# Mutating an antibody Fv against a Liebevirus RNA binding protein

The target is an RNA binding protein from Liebevirus, possibly a single domain of it: MTPAEALADAATTGSTATVIWSPDAPFPVAPRTGTIESLPGVPGGYLVRDLTRGTTFAFDAYDIADVIFE

The starting Fv, with heavy (HC) and light (LC) chains each numbered sequentially: VH: EVQLVESGGDLVKPGGSLKLSCAASGFTFSLFDMSWVRQTPDKRLEWVATILEDPSTTYYPDTVKGRFTISRDNAKNTLYLQMSSLKSEDTAMYYCTRVDGPVYGSMGNFMYWGQGTSVTVSS VL: NIMMTQSPSSLAVSAGEKVTMNCKSSQSVLDSKLKINVLAWYQQKPGQSPKLLIYWASTRHSGVPDRFTGSGSGTDFTLTISSVQTEDLAVYYCHQGLGYDDATFGGGTKLEIK

This is the structural model for those sequences.
């Protein structure tokens, strides 16, 4: 399952997931764990509602190396 | 409760150096990006420096690049700003801020602010 | 570098009145991939540090009253207070954070209550 397919699945099922950024992505971001939502009208755009930090983070699926389901 | 307490502001002469500290409490410090934002006497706000959760990753505007260094000690829950080659235009209230990036690749929001520490650069 | 211009620089209104203030950027603050305007509004009451009100141009930060509404896109943004309260006396700043090395604030709009 590609990261893009996993994000789409997580957004549909409401599953908690850990999002891991690609080491080749231009900006380092530590892994984020939470519920995933699609950004309305933005194919490949997602939010993670970060359970650890209590914040929301927007990102593009193409910057993601892995999605780990809890 | 999130608390950020700045210290180390002082009166210094042009060309001088100063190190600011910010003591953080009420949250897991190592999980958050942190920034310094200053407010000049005319009440304008200026972003000064950002350090990510990864302490090796830092960003500065051109106005302070090469003169200021942001750093953090996660074991002490402390953020630092080392300032050198100070100029009169560096006179400001310096705020420590806790940041999270709502958009990948962009500056995050300054969600919590300390009370500030005052720096005056004058002959 | 993206310049942020706020207008008016100050205004005075009676409690209960509607207030509108503007923020213009010299370039679009839209993240092209995510279609999010990286535009925030901050409130600074007298003698206090700034506080985040609005991010993504129109999303209220937790605990911000409904009377605060952000709107606009691209280069033109508006903060509206639908029924001003006495505790809203403050300077309001807009901020763009598109990218990490070009974060800039507007000059502020001072709101006074008659």
């Amino acid at each position: 399952m590609t990261p893009a397919e996993a994000l789409a699945d997580a957004a549909t099922t409401g599953s908690t997931a850990t999002v891991i950024w690609s080491p080749d992505a231009p900006f380092p971001v530590a892994p984020r764990t939470g519920t995933i939502e699609s950004l309305p009208g933005v194919p490949g755009g997602y939010l993670v509602r970060d359970l650890t930090r209590g914040t929301t983070f927007a990102f593009d699926a193409y910057d993601i190396a892995d999605v780990i389901f809890e | 409760e999130v608390q950020l307490v700045e210290s180390g502001g002082d009166l210094v002469k042009p060309g001088g150096s100063l190190k600011l500290s910010c003591a953080a409490s009420g949250f897991t410090f190592s999980l958050f990006d942190m920034s310094w934002v200053r407010q000049t006497p005319d009440k304008r706000l200026e972003w000064v420096a950002t350090i990510l959760e990864d302490p090796s990753t830092t960003y500065y505007p051109d106005t302070v690049k090469g003169r200021f260094t942001i750093s953090r000690d996660n074991a002490k829950n402390t953020l630092y700003l080392q300032m050198s080659s100070l100029k009169s235009e560096d006179t400001a209230m310096y705020y420590c801020t806790r940041v999270d990036g709502p958009v990948y690749g962009s500056m995050g929001n300054f969600m919590y602010w300390g009370q500030g520490t005052s720096v005056t650069v004058s002959s | 570098n993206i310049m942020m211009t706020q207008s008016p620089s100050s205004l005075a209104v009676s409690a209960g009145e509607k207030v509108t203030m503007n923020c213009k950027s010299s370039q679009s603050v839209l993240d092209s991939k995510l279609k999010i305007n990286v535009l925030a509004w901050y409130q600074q009451k007298p003698g206090q540090s700034p506080k985040l009100l609005i991010y993504w141009a129109s999303t209220r930060h937790s605990g911000v009253p409904d009377r605060f509404t952000g709107s606009g896109s691209g280069t033109d943004f508006t903060l509206t207070i639908s029924s001003v309260q006495t505790e809203d006396l403050a300077v309001y700043y807009c901020h763009q954070g598109l990218g990490y090395d070009d974060a800039t604030f507007g000059g502020g709009t001072k709101l006074e209550i008659k």

All structures and binding effects here are model predictions, and experiments might show something different.

## HC L31E and HC M111Q

The mutant carrying HC L31E and HC M111Q ranks about the same as the starting design, which is retained. HC E31 keeps the backbone hydrogen bond to target R53 but loses leucine's packing and forms no salt bridge. HC 111 only grazes the target with either side chain. Nearby, HC E53 trades its salt bridge with target R53 for a hydrogen bond to the backbone of target A30.

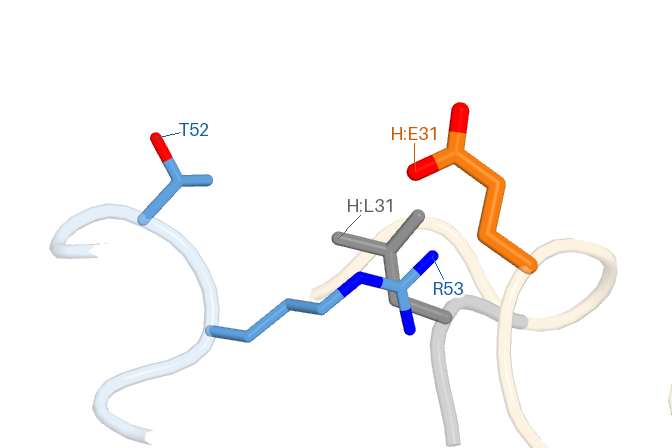
HC L31E beside target T52 and R53, with the old side chain gray, the new one orange and target residues blue. Each close-up shows one of several predicted models, with close polar atoms joined by dashes; the text counts only contacts that most of the models share.

## HC L31I, HC T57Y and HC Y104F

Combining HC L31I, T57Y and Y104F ranks worse than the start. The first two mutations preserve their contacts with target R53 and P28, respectively. HC Y104, in CDR-H3, sits in a largely aromatic pocket that includes target W21, F57 and F59. Phenylalanine stays there but, lacking the hydroxyl, loses the hydrogen bond to the backbone of target F27. That is a plausible cost, although HC E53 also loses its salt bridge with target R32.

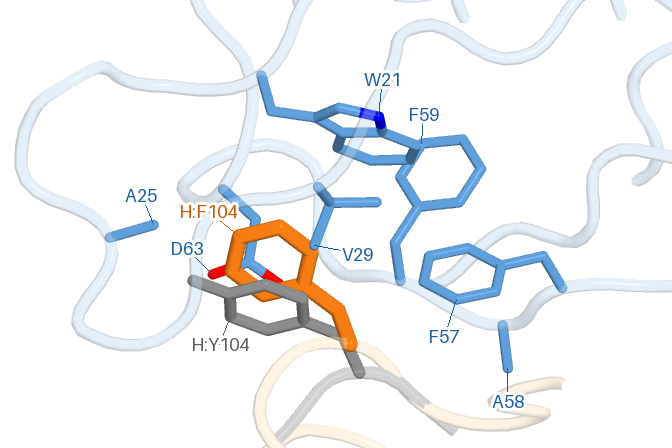
HC Y104F among target W21, V29, F57 and F59.

## LC L34F

On its own, LC L34F ranks worse. Both side chains at this CDR-L1 position lie against target L39, A58, F59 and D60, so the ring gains no new partner. Across the interface, HC E53 loses its salt bridges to target R32 and R53, suggesting that the extra bulk shifts how the Fv sits.

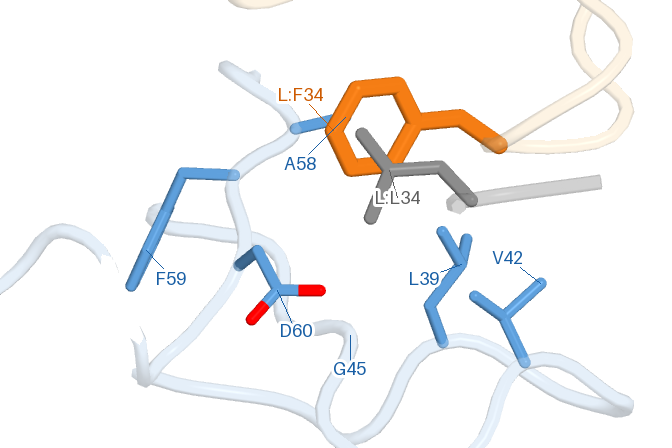
LC L34F beside target L39, A58, F59 and D60.

## LC G99S

LC G99S ranks better and becomes the best design so far. Neither residue at this CDR-L3 position makes a lasting contact with the target, so contacts do not explain the gain. Serine is less flexible than glycine and may steady the neighboring LC Y100, which rests on target F27.

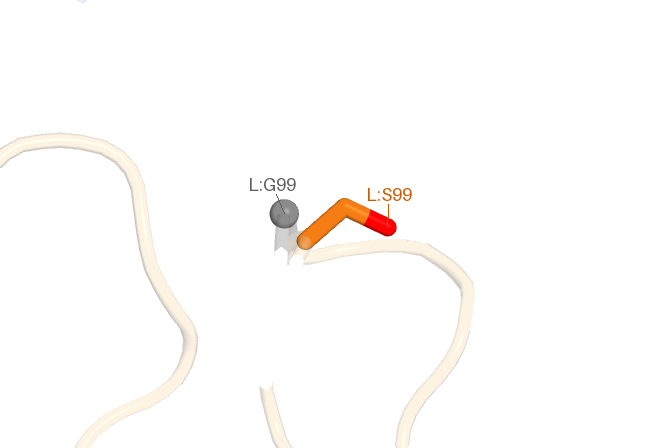
LC G99S, with no target residue close enough to draw.

## HC P102K and LC D31N

Adding HC P102K and LC D31N gives a mutant that ranks better, and both are carried forward. Lysine keeps the backbone-to-backbone hydrogen bond between CDR-H3 and target A58, while LC 31 has no stable target contact before or after. HC E53 gains a hydrogen bond to the backbone of target A30. The benefit may be indirect, and neither mutation can be credited alone.

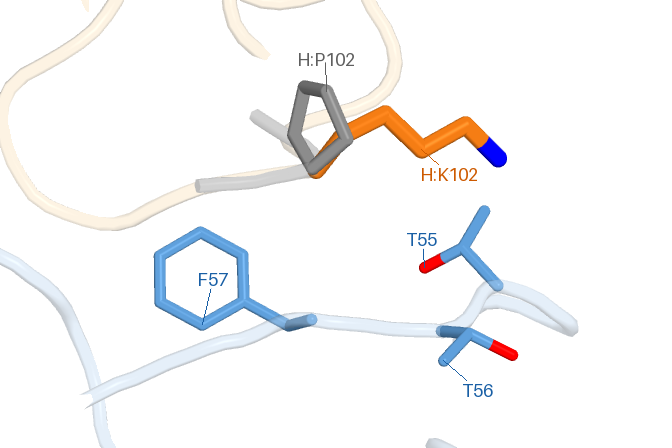
HC P102K near target T55, T56 and F57.

## HC T57Y, HC K102S and LC Y55H

With HC T57Y, HC K102S and LC Y55H, the mutant ranks better and becomes the best design so far. In CDR-H2, tyrosine replaces threonine against target P28, and aromatic rings often stack well on proline. HC S102 retains the backbone bond to target A58, and the framework position LC 55 makes no persistent contact either way. HC T57Y also appeared in an earlier mutant that ranks worse, and these contacts leave the source of the gain unclear.

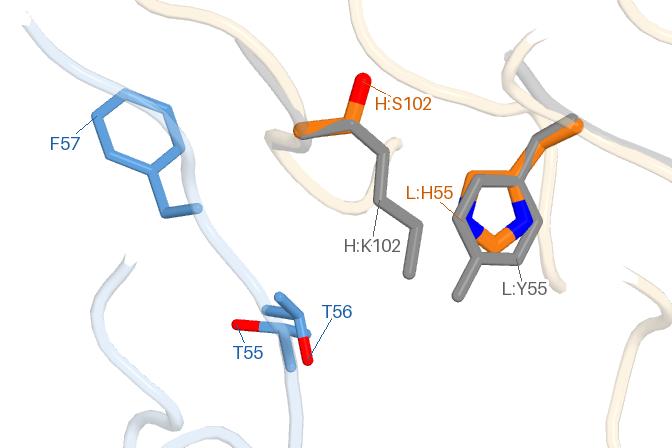
HC K102S and LC Y55H with target T55, T56 and F57.

## HC V103I

HC V103I ranks level with the best design so far and is not kept. Valine and isoleucine both just brush target F57 and A58, so the added carbon apparently finds little to pack against.

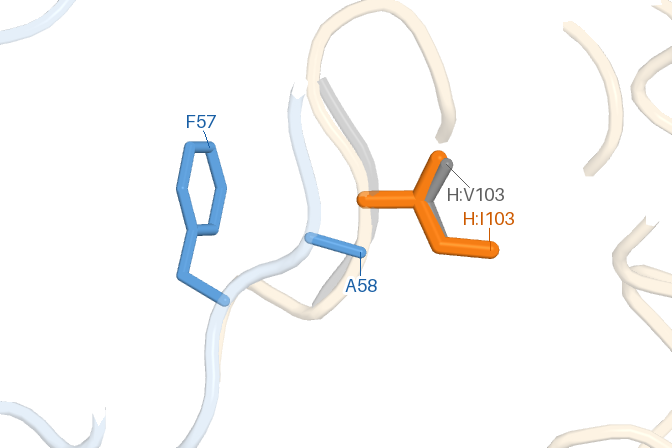
HC V103I next to target F57 and A58.

## HC S102A and LC L34F

The pair HC S102A and LC L34F ranks worse. Alanine preserves the backbone bond to target A58, and phenylalanine again meets the same residues as leucine. As with LC L34F alone, HC L31 stops packing against target R53. That repetition makes phenylalanine the likelier cause, though alanine may contribute.

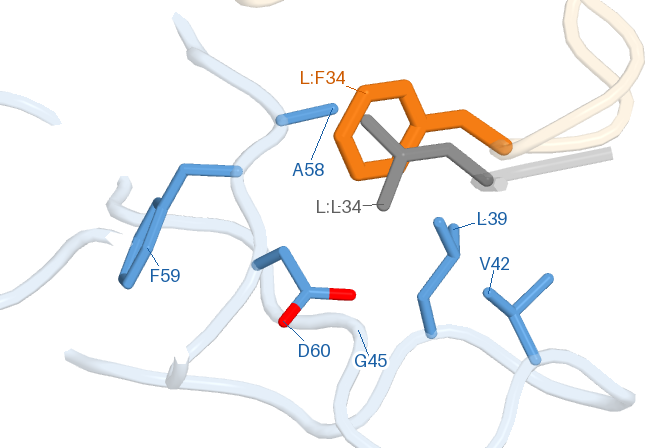
LC L34F with target L39, V42, F59 and D60.

## HC E53N

The single mutation HC E53N ranks worse. This CDR-H2 glutamate forms salt bridges with target R32 and R53, whereas the shorter, neutral asparagine only skims target P28 and A30. HC L31 also loses its packing against target R53. With nothing else mutated, this is the clearest evidence that the arginine pair favors a negative charge within reach.

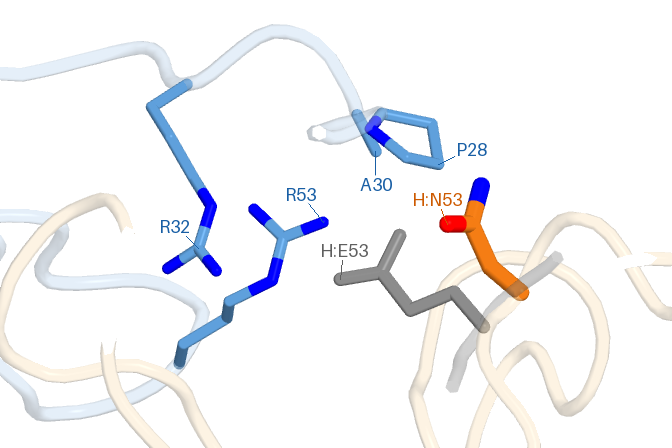
HC E53N with target P28, A30, R32 and R53.

## HC Y59F, LC L34M and LC Y100F

Together, HC Y59F, LC L34M and LC Y100F rank worse. HC F59 packs against target F27, which the tyrosine hardly reached, and LC F100 stays on that same ring. LC M34 keeps leucine's partners and adds target G45. The contacts therefore do not account for the decline, though methionine's flexibility or the missing hydroxyls could matter.

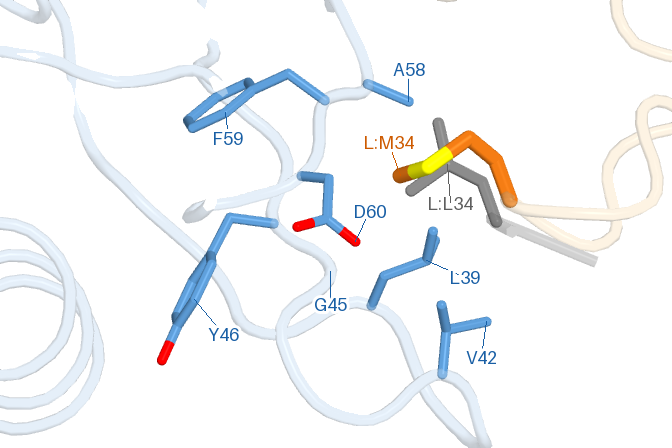
LC L34M beside target L39, G45, A58 and F59.

## HC Y57M, HC Y104R and LC Y100R

The mutant with HC Y57M, HC Y104R and LC Y100R ranks worse. HC R104 gains a salt bridge to target D63 but gives up packing against target P26, F27 and V29. Meanwhile, LC K33 switches its salt bridge from target D63 to D60. HC M57 largely loses touch with target P28, while LC R100 still lies on target F27. The new charge pairing seems a poor exchange for the lost aromatic packing.

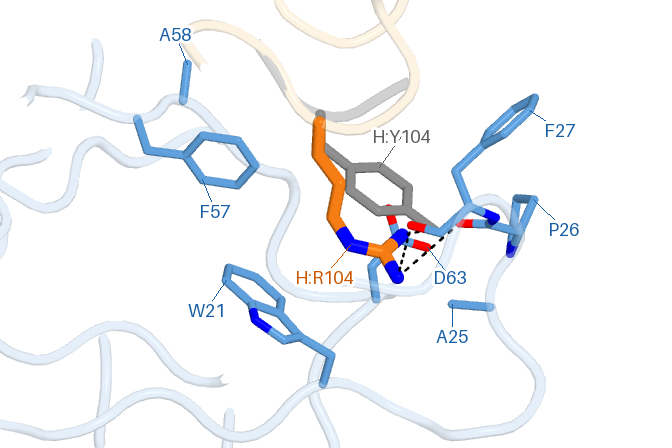
HC Y104R among target W21, P26, F27, F57 and D63.

## LC K33Y, LC L34P and LC W56Y

Introducing LC K33Y, L34P and W56Y makes the design rank worse. LC Y33 touches target D60 and Y62 but cannot replace lysine's salt bridge with target D63. Proline no longer reaches target L39. In CDR-L2, the smaller LC Y56 loses target L47 and scarcely meets A58. HC Y104 also loses its hydrogen bond to target F27, and any of these losses could contribute.

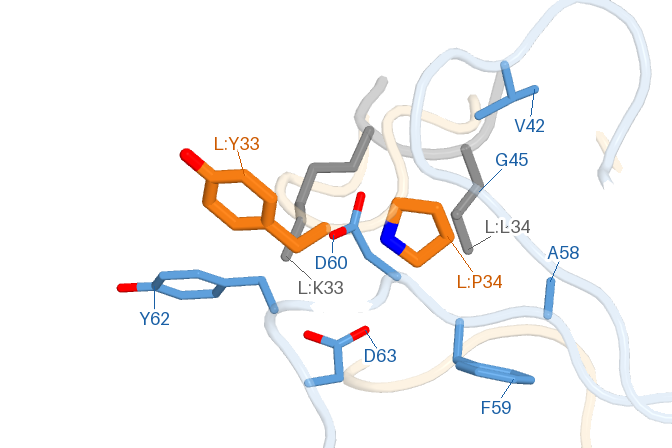
LC L34P and LC K33Y near target F59, D60, Y62 and D63.

## HC Y59F, HC G101L and HC S102Y

HC Y59F, G101L and S102Y rank worse as a set. HC F59 again settles against target F27, and HC Y102 adds a backbone bond to target T56 and packing against F57. HC L101, like the glycine, makes only glancing contact. However, HC Y104 loses its hydrogen bond to target F27, so bulkier residues in CDR-H3 may be nudging it out of position.

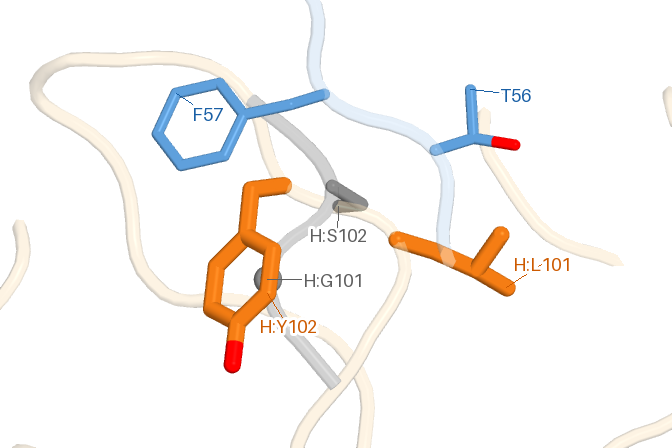
HC S102Y and HC G101L beside target T56 and F57.

## HC S30K, HC L31D and HC S102D

The ranking is essentially unchanged by HC S30K, L31D and S102D, so they are not adopted. HC D31 adds a salt bridge to target R53 while keeping leucine's contacts, and HC 30 still has no lasting contact. HC D102 maintains the backbone bond to target A58. The new bridge may add little because HC E53 already pairs with that arginine, or the other mutations may offset it.

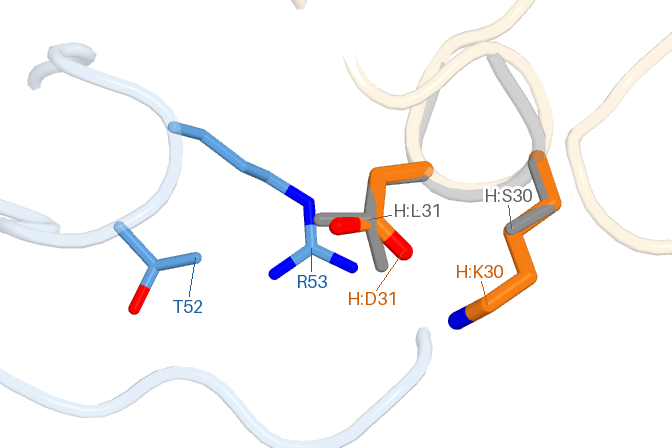
HC L31D and HC S30K near target T52 and R53.

## HC L31Y, HC F32R and LC Y100W

A mutant combining HC L31Y, HC F32R and LC Y100W ranks worse. Packing at HC 31 moves from target R53 to T52, HC R32 adds a hydrogen bond to the backbone of target R53, and LC W100 stays against target F27. HC E53 loses its salt bridge with target R32. Placing another positive charge near the target's arginines may disturb that pairing.

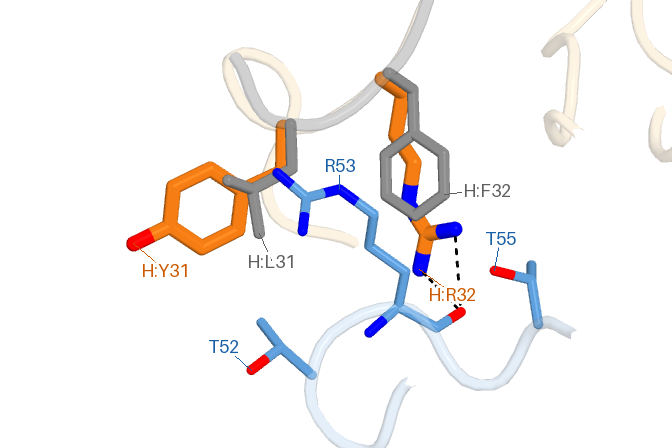
HC L31Y and HC F32R with target T52, R53 and T55.

## The final design and what this target wants

The best design overall carries HC T57Y, HC P102S (by way of lysine), LC D31N, LC Y55H and LC G99S. It ranks far better than the start, and its interface is predicted with confidence.

Its sequence: VH: EVQLVESGGDLVKPGGSLKLSCAASGFTFSLFDMSWVRQTPDKRLEWVATILEDPSYTYYPDTVKGRFTISRDNAKNTLYLQMSSLKSEDTAMYYCTRVDGSVYGSMGNFMYWGQGTSVTVSS VL: NIMMTQSPSSLAVSAGEKVTMNCKSSQSVLNSKLKINVLAWYQQKPGQSPKLLIHWASTRHSGVPDRFTGSGSGTDFTLTISSVQTEDLAVYYCHQGLSYDDATFGGGTKLEIK

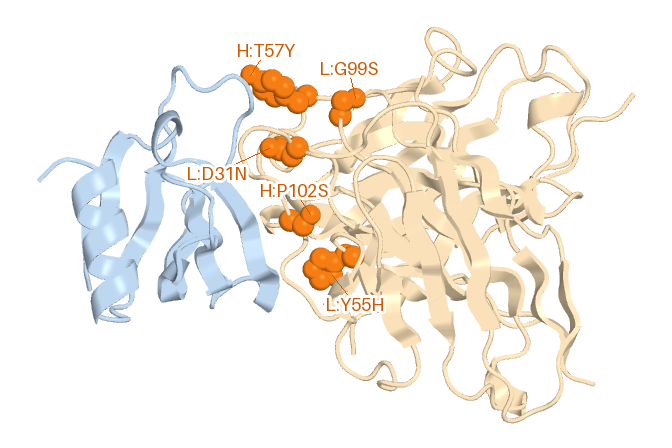
The final complex, with the target pale blue, the binder pale orange and side chains that differ from the start as orange spheres.

The predictions favor tyrosine at HC 104, with its ring among target W21, F57 and F59 and a hydrogen bond to the backbone of target F27. HC 102 and HC 104 both pair with target A58 through their backbones, a bond that survives every substitution tried at either position. Charge pairing flanks this center: HC E53 meets target R32 and R53, and LC K33 meets target D63.

For the nonpolar surfaces, the favored design keeps leucine at LC 34 against target L39 and F59, tryptophan at LC 56 against target L47, and tyrosines at HC 57 and LC 100 against target P28 and F27, respectively. Single mutations directly support HC E53, LC L34 and, away from the target, LC S99. The other preferences are inferred from combinations.

The predictions argue against neutralizing HC E53 or putting phenylalanine at LC 34 and, less certainly, against replacing HC Y104, crowding CDR-H3 or placing arginine at HC 32. They favor preserving the existing anchors while adjusting the residues around them, since extra contacts alone do not reliably improve the ranking.